Target, a bacterial cupin: MSGPLAAQEAKVTELLSKDLTNLPGKEGLMITVEYPPGSSDPIHRHKAHAFVYVLEGSVVMQVRGGKQVTLTPGQTFYEGPDDVHVVGRNASGTKPAKFVVFLVKDKGAPVVVPAQ

Starting binder, an 80-residue miniprotein: GIPVYEVKLTPEEREALIAKLKSDPDLLASTTFEGKSRPERYPRMYSVRRDGNVYNFYIWPDGTLKYFYMTEEEYRREQQ

Modelled complex:
Amino acid sequence: MSGPLAAQEAKVTELLSKDLTNLPGKEGLMITVEYPPGSSDPIHRHKAHAFVYVLEGSVVMQVRGGKQVTLTPGQTFYEGPDDVHVVGRNASGTKPAKFVVFLVKDKGAPVVVPAQ
Amino acid sequence: GIPVYEVKLTPEEREALIAKLKSDPDLLASTTFEGKSRPERYPRMYSVRRDGNVYNFYIWPDGTLKYFYMTEEEYRREQQ
């Protein structure tokens, strides 16, 4: 069955931000993302190198032109500066999922931008 | 590529749009950002089905709204 209304939103929490002094103009940003059961992310792009590590549950991830993958705790995913994140969803309709993302990005830039 | 449209919203327009999108029965996906020391980095994001299209909205705290749309068929193909 299709998922219910998106009453439970994907939730992003900033954990850590640090200027990368040996990489001028760049910062490291670490966030967590929580997917309530049945939730999904809108299509987006990071303009960053983004490294994902799954903490809980199971998530489905895909960048445009890439393979769709299902990830469980301990598994990783990568999105580059030109990748469009087209699928980001909880694989479960009953259990929450959570992952951490570390991004290397331009200092002060938005975490996400529209995907054209 | 697909055009991205940009509009500057007043605070009242921003609040009204967010409330409307959050309660839309055709809302497909949404993301919120909490506990932020740097709120300007984090837009709210919404994908909503409307009139045969899917609109992807990005709404910043300063009232900047960016969005693009695609056909429902295109959206479905990418979600498969």
């Amino acid at each position: 069955m299709s998922g219910p209304l998106a009453a439970q939103e994907a939730k992003v929490t900033e954990l850590l931000s640090k200027d990368l002094t040996n990489l001028p103009g760049k910062e490291g940003l670490m966030i967590t993302v929580e997917y309530p059961p049945g939730s999904s992310d809108p299509i987006h792009r990071h303009k960053a190198h983004a490294f994902v590590y799954v903490l809980e549950g199971s998530v489905v991830m895909q960048v445009r032109g890439g393979k769709q993958v299902t990830l469980t705790p301990g598994q990783t995913f990568y999105e580059g500066p030109d990748d469009v994140h087209v699928v980001g969803r909880n694989a479960s309709g009953t259990k929450p999922a959570k992952f951490v993302v570390f991004l290397v990005k331009d200092k002060g830039a938005p975490v996400v931008v529209p995907a054209q | 590529g697909i055009p991205v449209y940009e509009v500057k919203l007043t605070p009242e327009e921003r609040e009204a749009l967010i409330a409307k999108l959050k309660s839309d029965p055709d809302l497909l996906a949404s993301t919120t950002f909490e506990g932020k020391s740097r709120p300007e980095r984090y837009p709210r994001m919404y994908s909503v089905r409307r009139d045969g299209n899917v609109y992807n909205f990005y709404i910043w705290p300063d009232g900047t709204l960016k969005y693009f749309y695609m056909t429902e068929e295109e959206y479905r193909r990418e979600q498969q």

All structures and effects described here come from comparing computed models, and none has been measured.

## Variant 1: positions 3, 31 and 41

The binder's proline 3 goes to glutamate, threonine 31 to phenylalanine and arginine 41 to phenylalanine. Pro3 has no steady contact, while Thr31 hydrogen-bonds to target Asp41. Arg41 bonds to target Ser17, Glu27 and the Val111 backbone, but lies near the like-charged Lys105.

The predicted effect on binding is unfavorable, so the starting design remains the incumbent, the best so far. Phe31 packs more widely and Phe41 meets target Gly108, but the polar side-chain bonds are gone, and the added packing may not repay them.

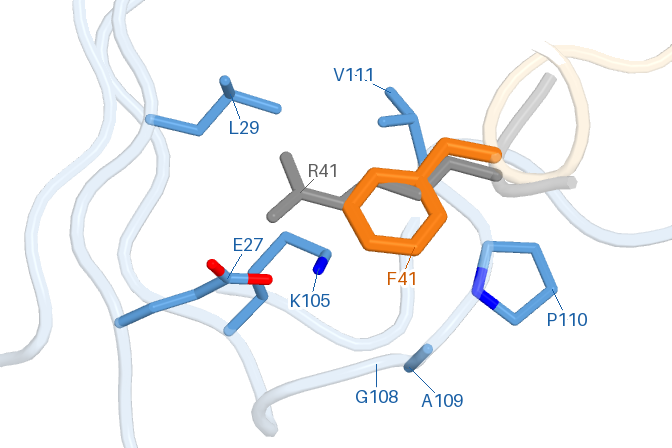
Arginine 41 to phenylalanine near target Glu27, Gly108 and Val111, with the old side chain gray, the new one orange and target residues blue. These views use one predicted model apiece and draw its polar contacts as dashes; the text counts only contacts that most of the models share.

## Variant 2: positions 29, 30 and 58

Alanine 29 goes to phenylalanine, serine 30 to aspartate and tyrosine 58 to asparagine. Ala29 rests on target Ser40 through Pro42, Ser30 pairs backbones with target Ala10, and Tyr58 holds target Ile43 and Pro114.

So here's the deal with this variant: it is predicted to bind worse. Asp30 brings negative charge near target Glu9, Asn58 loses the hydrogen bond to Ile43, and binder Thr31 loses its contacts. Any of these could contribute.

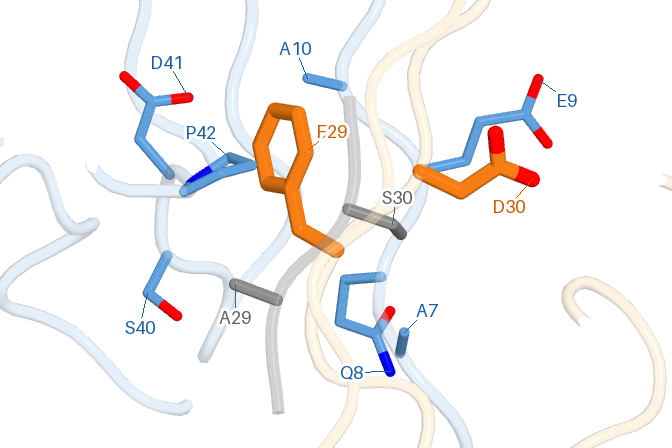
Alanine 29 to phenylalanine and serine 30 to aspartate near target Glu9, Ala10 and Pro42.

## Variant 3: positions 30, 33 and 79

Serine 30 goes to tyrosine, phenylalanine 33 to valine and glutamine 79 to tyrosine. Ser30 and Phe33 lie on the binder's second strand, against target Ala10 and Val12 respectively. Gln79 bonds to the backbone of target Val86.

Judged against the incumbent, these replacements confer greatly diminished predicted binding. Tyr79 adds contacts, but Tyr30 loses the backbone bond and Val33 hardly reaches Val12, suggesting a loosened strand pairing.

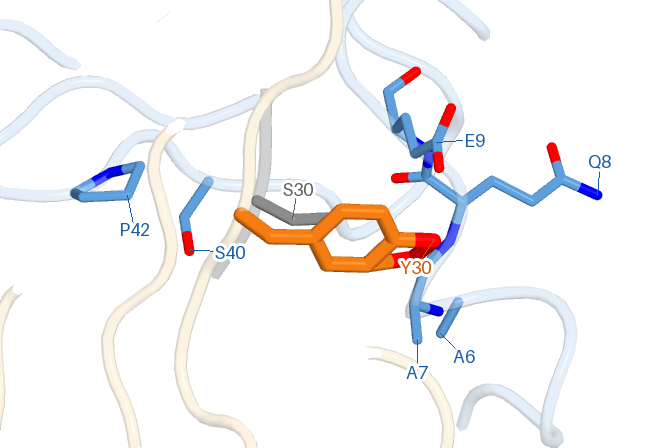
Serine 30 to tyrosine near target Ala7 and Glu9.

## Variant 4: positions 22 and 24

Lysine 22 goes to arginine and aspartate 24 to serine. Lys22, on the first helix, grazes target Glu9, and Asp24 has no lasting contact.

This pair against the target: essentially no predicted effect, and the incumbent stays. Arg22 forms a salt bridge with Glu9, but such bridges can be worth little when water competes for both charges.

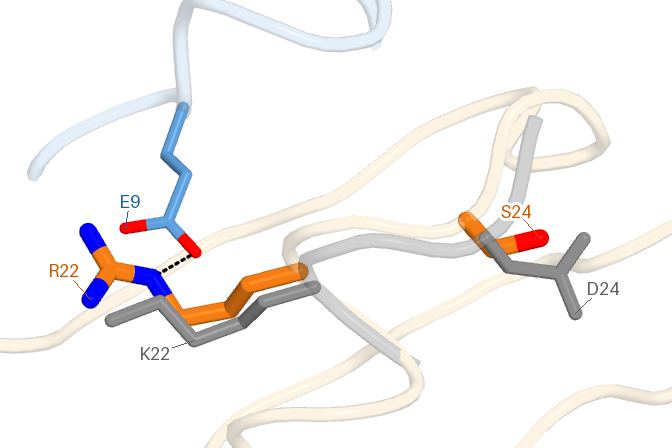
Lysine 22 to arginine and aspartate 24 to serine, with target Glu9.

## Variant 5: positions 29 and 42

Alanine 29 goes to histidine and tyrosine 42 to phenylalanine. Ala29 sits against target Ser40 through Pro42. Tyr42, in a loop, hydrogen-bonds to target Glu14 and leans on Val111.

The upshot for this variant is weaker predicted binding. His29 gains a hydrogen bond to Ser40, while Phe42, lacking a hydroxyl, loses Glu14. Either that loss or extra bulk at 29 could be responsible.

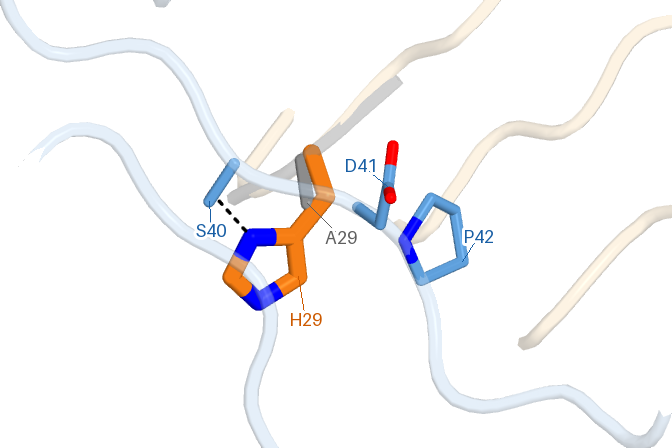
Alanine 29 to histidine beside target Ser40, Asp41 and Pro42.

## Variant 6: positions 2, 30 and 46

Isoleucine 2 goes to asparagine, serine 30 to methionine and tyrosine 46 to asparagine. Ile2 brushes target Gln116, Ser30 bonds to the target's Ala10 backbone, and Tyr46 skims target Glu9 and Pro42.

Relative to the incumbent, modelled binding falls sharply. The binder finds no reliable placement, so contacts cannot explain the result. Tyr46, on the third strand, may help support the binder's own fold.

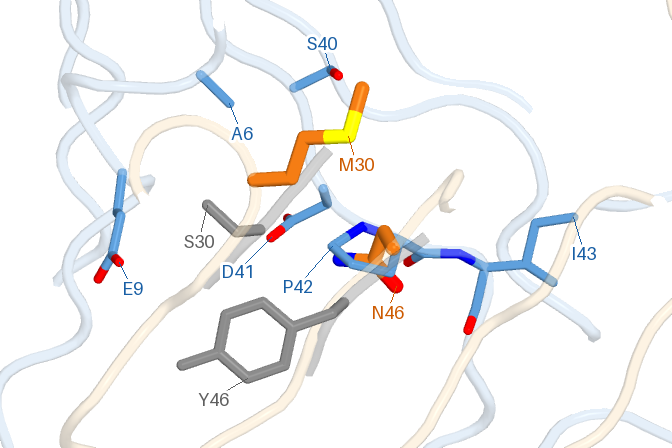
Serine 30 to methionine and tyrosine 46 to asparagine, overlaid on the incumbent's pose near target Glu9 and Pro42.

## Variant 7: positions 28, 37 and 45

Leucine 28 goes to histidine, serine 37 to asparagine and methionine 45 to tyrosine. Leu28 just reaches target Ser40, Ser37 hydrogen-bonds to target Glu14, and Met45 lies against target Pro42 and Val112.

The computed effect is strongly unfavorable. Tyr45 adds a bond to target Asp41, but Asn37 loses Glu14, and the binder's grip on target Ala115 and Val86 loosens. A rigid ring may fit less well than flexible methionine.

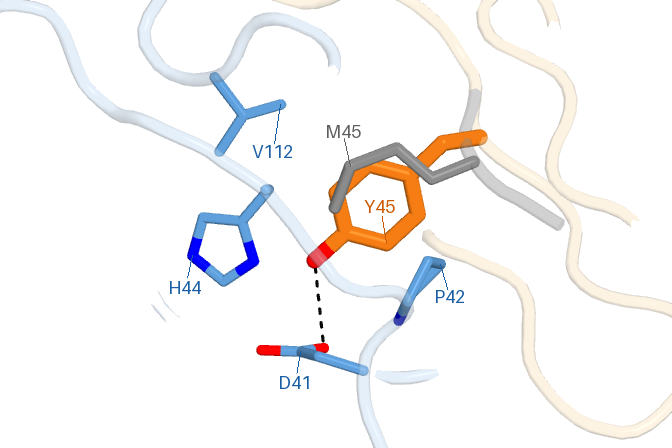
Methionine 45 to tyrosine among target Asp41, Pro42 and Val112.

## Variant 8: positions 27, 31 and 47

Leucine 27 goes to phenylalanine, threonine 31 to tyrosine and serine 47 to glutamate. Leu27 grazes target Ala6, Thr31 contacts target Ala10 and Asp41, and Ser47 lightly meets target Pro42 and Ile43.

Here's the deal: this variant is expected to bind worse. Glu47 bonds to the Ile43 backbone, but Tyr31 trades the Asp41 hydrogen bond for packing. Phe31 did likewise, hinting that a small polar residue suits this spot.

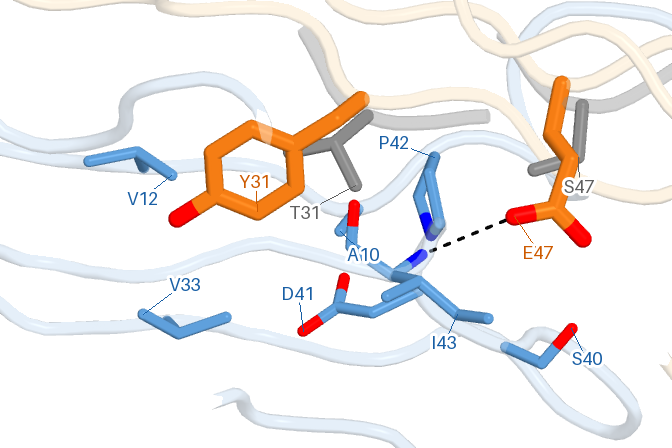
Threonine 31 to tyrosine and serine 47 to glutamate near target Ala10, Asp41 and Ile43.

## Variant 9: positions 29, 42 and 68

Alanine 29 goes to arginine, tyrosine 42 to glutamate and phenylalanine 68 to histidine. The old residues cover, respectively, target Ser40 through Pro42, Glu14 and Val111, and Ile43 and Ala115.

Judged against the incumbent, the trio confers far weaker predicted binding, with no dependable docked structure. Plausibly, all three make packing sites too polar, and Glu42 would also face the negative Glu14.

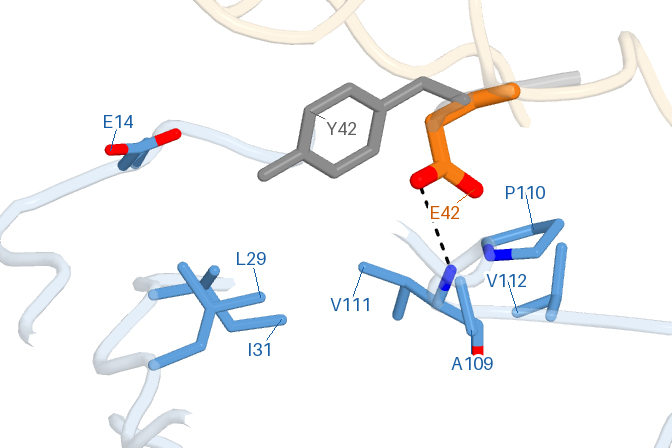
Tyrosine 42 to glutamate near target Glu14, Ile31 and Val111.

## Variant 10: positions 30, 41 and 75

Serine 30 goes to isoleucine, arginine 41 to glutamine and tyrosine 75 to alanine. Ser30 pairs with target Ala10, Arg41 bridges to target Glu27 near Lys105, and Tyr75 rests on target Ile43.

These replacements against the target: no appreciable predicted effect, so none is kept. Ile30 preserves the backbone bond. Gln41 hydrogen-bonds to Lys105 and lies along target Gly108 through Pro110, while Ala75 lets go of Ile43. Gains and losses may cancel.

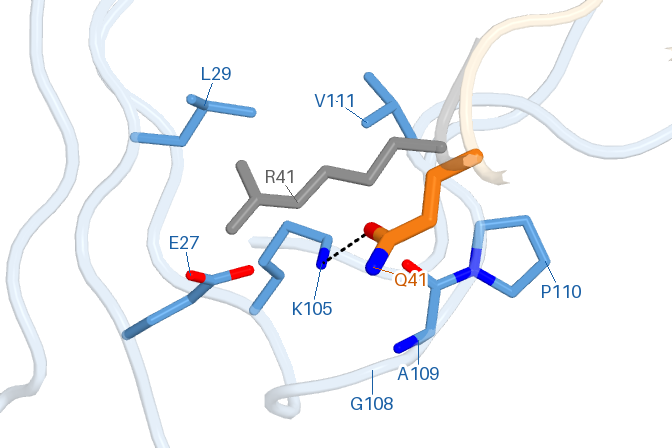
Arginine 41 to glutamine beside target Lys105 and Gly108 through Val111.

## Variant 11: positions 2, 42 and 47

Isoleucine 2 goes to glycine, tyrosine 42 to histidine and serine 47 to tyrosine. Ile2 and Ser47 make only glancing contacts, whereas Tyr42 holds target Glu14 and Val111.

The story with this variant is much worse predicted binding. Yet His42 still bonds to Glu14, Gly2 bonds to target Gln116, and Tyr47 engages target Pro42 and Ile43. The contacts do not account for so large a drop.

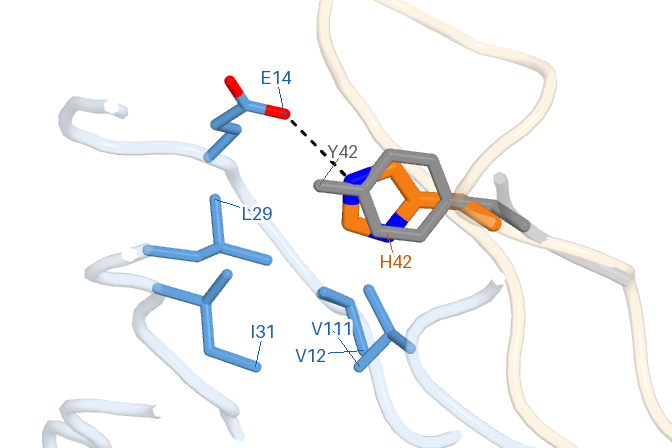
Tyrosine 42 to histidine near target Glu14 and Val111.

## Variant 12: positions 42 and 66

Tyrosine 42 goes to phenylalanine and lysine 66 to tyrosine. Tyr42 offers its hydroxyl to target Glu14, and Lys66 lies on target Pro114.

Compared with the incumbent, the pair leaves modelled binding about unchanged and is dropped. Tyr66 keeps Pro114, and Phe42 settles against target Leu29, Ile31 and Val111. The hydroxyl looks dispensable here, which casts more suspicion on His29 in variant 5.

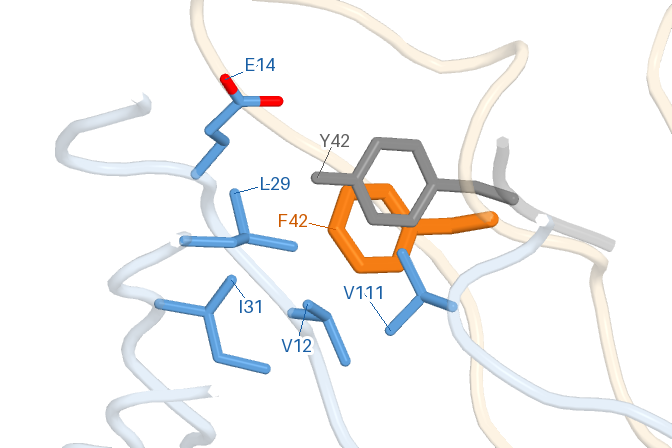
Tyrosine 42 to phenylalanine among target Leu29, Ile31 and Val111.

## Variant 13: positions 2 and 38

Isoleucine 2 goes to leucine and arginine 38 to glutamine. Ile2 brushes target Gln116, and Arg38 reaches from a loop to target Ser17 and Glu27.

The predicted effect is neutral, and the incumbent stands. Leu2 behaves like Ile2, while Gln38 gives up both bonds. Perhaps binder Arg41, which has the same partners, makes them redundant.

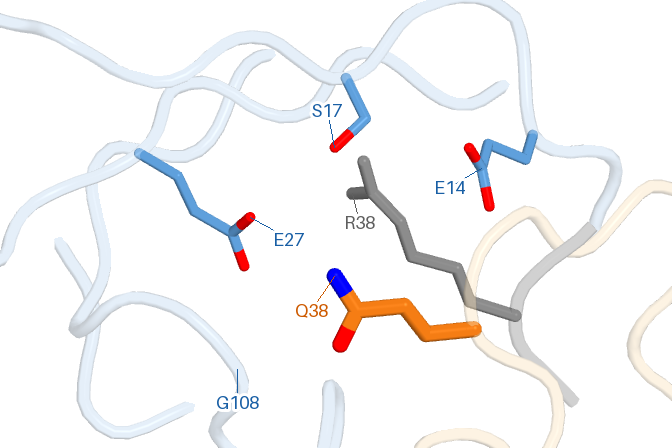
Arginine 38 to glutamine near target Ser17, Glu27 and Gly108.

## Variant 14: positions 41 and 78

Arginine 41 goes to lysine and glutamate 78 to proline. Arg41 bonds to target Ser17, Glu27 and Val111. Glu78, on the second helix, forms a salt bridge with target Arg64 and rests on Val86.

So here's the deal: predicted binding is worse. Lys41 loses arginine's bonds, Pro78 loses the bridge, and binder Met70 and Tyr75 leave target Ile43. Proline may distort the helix, though its share is unclear.

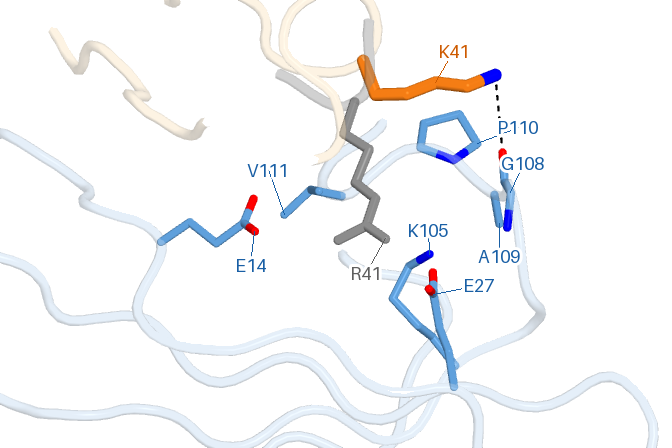
Arginine 41 to lysine near target Glu27, Lys105 and Val111.

## Variant 15: positions 2, 32 and 41

Isoleucine 2 goes to leucine, threonine 32 to valine and arginine 41 to isoleucine. Ile2 skims target Gln116, Thr32 pairs backbones with target Ala10 and Val12, and Arg41 sits near target Glu27 and Lys105.

Judged against the incumbent, these replacements confer improved predicted binding, and all three carry forward. Leu2 changes little, and Val32, a good strand former, keeps both backbone bonds. Ile41 retains the backbone bond to target Val111 and packs along Gly108 through Pro110. An uncharged side chain fitting this loop may help, but the credit cannot be separated from Val32.

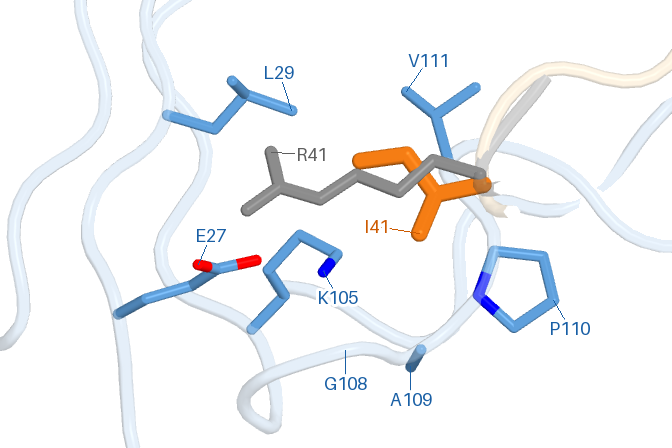
Arginine 41 to isoleucine along target Gly108 through Val111.

## Variant 16: positions 1 and 22

Glycine 1 goes to valine and lysine 22 to arginine. Gly1 scarcely meets target Gln116, and Lys22 grazes target Leu5 and Glu9.

This pair against the target: predicted favorable, making it the incumbent. Val1 packs on Gln116, Arg22 bridges to Glu9, and binder Ser30 gains a backbone bond to target Ser40. Arg22 brought no gain in variant 4, so Val1 or the changed background may matter.

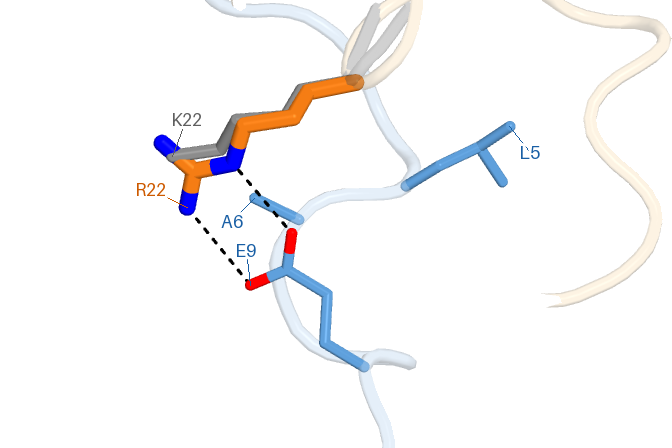
Lysine 22 to arginine near target Leu5 and Glu9.

## Variant 17: positions 22, 41 and 43

Arginine 22 goes to lysine, isoleucine 41 to glutamate and proline 43 to leucine. Arg22 pairs with target Glu9, Ile41 covers target Gly108, Ala109 and Val111, and Pro43 rests on target Val112.

The upshot is that this variant is modelled to bind worse. The Glu9 bridge disappears, Glu41 touches only Val111, and Leu43 hardly meets Val112. Poorer packing along the target's tail is one likely cause.

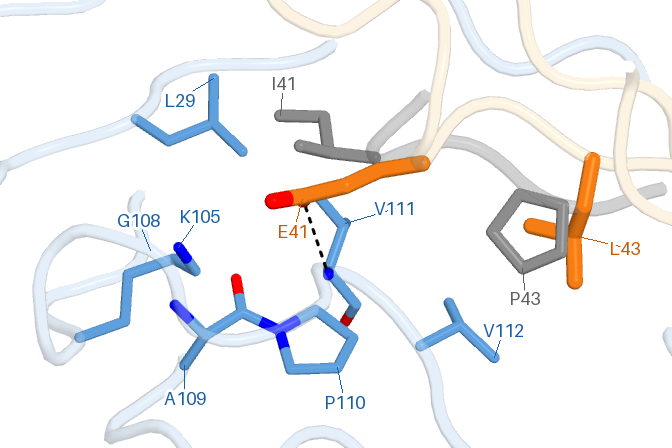
Isoleucine 41 to glutamate and proline 43 to leucine near target Gly108 through Val112.

## Variant 18: positions 33 and 34

Phenylalanine 33 goes to methionine and glutamate 34 to aspartate. Phe33 covers target Val12 and Glu14, while Glu34 bridges to target Lys11 and pairs backbones with Val12.

Against the incumbent, the pair confers no real change in predicted binding and is not kept. Met33 reaches target Val111 and Val112. The shorter Asp34 loses Lys11 but gains a backbone bond to Glu14, apparently an even trade.

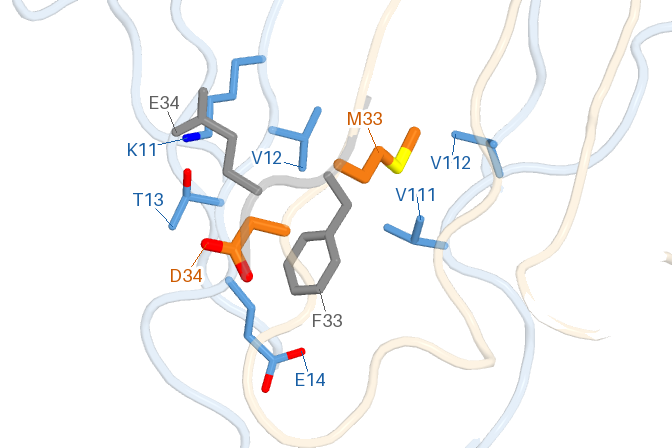
Phenylalanine 33 to methionine and glutamate 34 to aspartate near target Lys11, Val12 and Val111.

## The design and its interface

Variant 16 is the best overall, carrying Val1, Leu2, Arg22, Val32 and Ile41. It is predicted to bind far better than the start, with a confidently modelled interface.

Its sequence: VLPVYEVKLTPEEREALIAKLRSDPDLLASTVFEGKSRPEIYPRMYSVRRDGNVYNFYIWPDGTLKYFYMTEEEYRREQQ

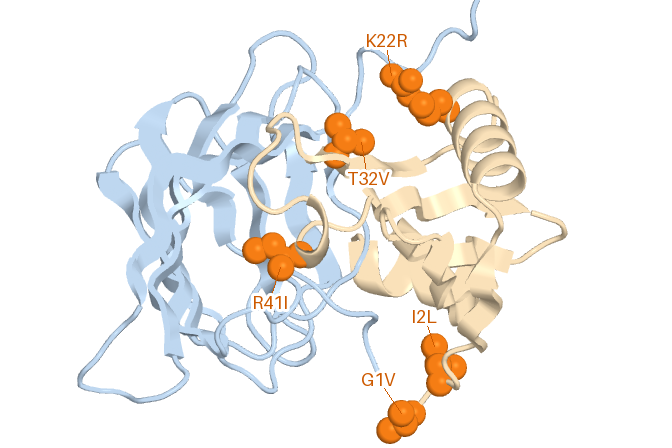
The final complex, with the target pale blue, the binder pale orange and side chains that differ from the start as orange spheres.

Since replacements came in groups, individual preferences remain inferences. The predictions favor a binder strand whose backbone, at positions 30 through 34, pairs with target Ala10, Val12 and Ser40. It appears to want a small residue at 29, threonine at 31 for target Asp41, valine at 32 and a sizeable hydrophobic side chain at 33.

Along the target's tail, the models favor isoleucine at 41, a tyrosine or phenylalanine ring at 42, Pro43 and Met45 against target Val112, and Val1 on target Gln116. Binder Tyr58, Phe68, Met70 and Tyr75 gather around target Ile43. Binder Arg22 and Glu78 complement target Glu9 and Arg64, though salt bridges elsewhere can be given up at little predicted cost.

The predictions argue against bulk at 29 or 31, acidic residues at 30, 41 or 42, proline at 78, and replacing the aromatics at 46, 58 or 68 with smaller polar residues.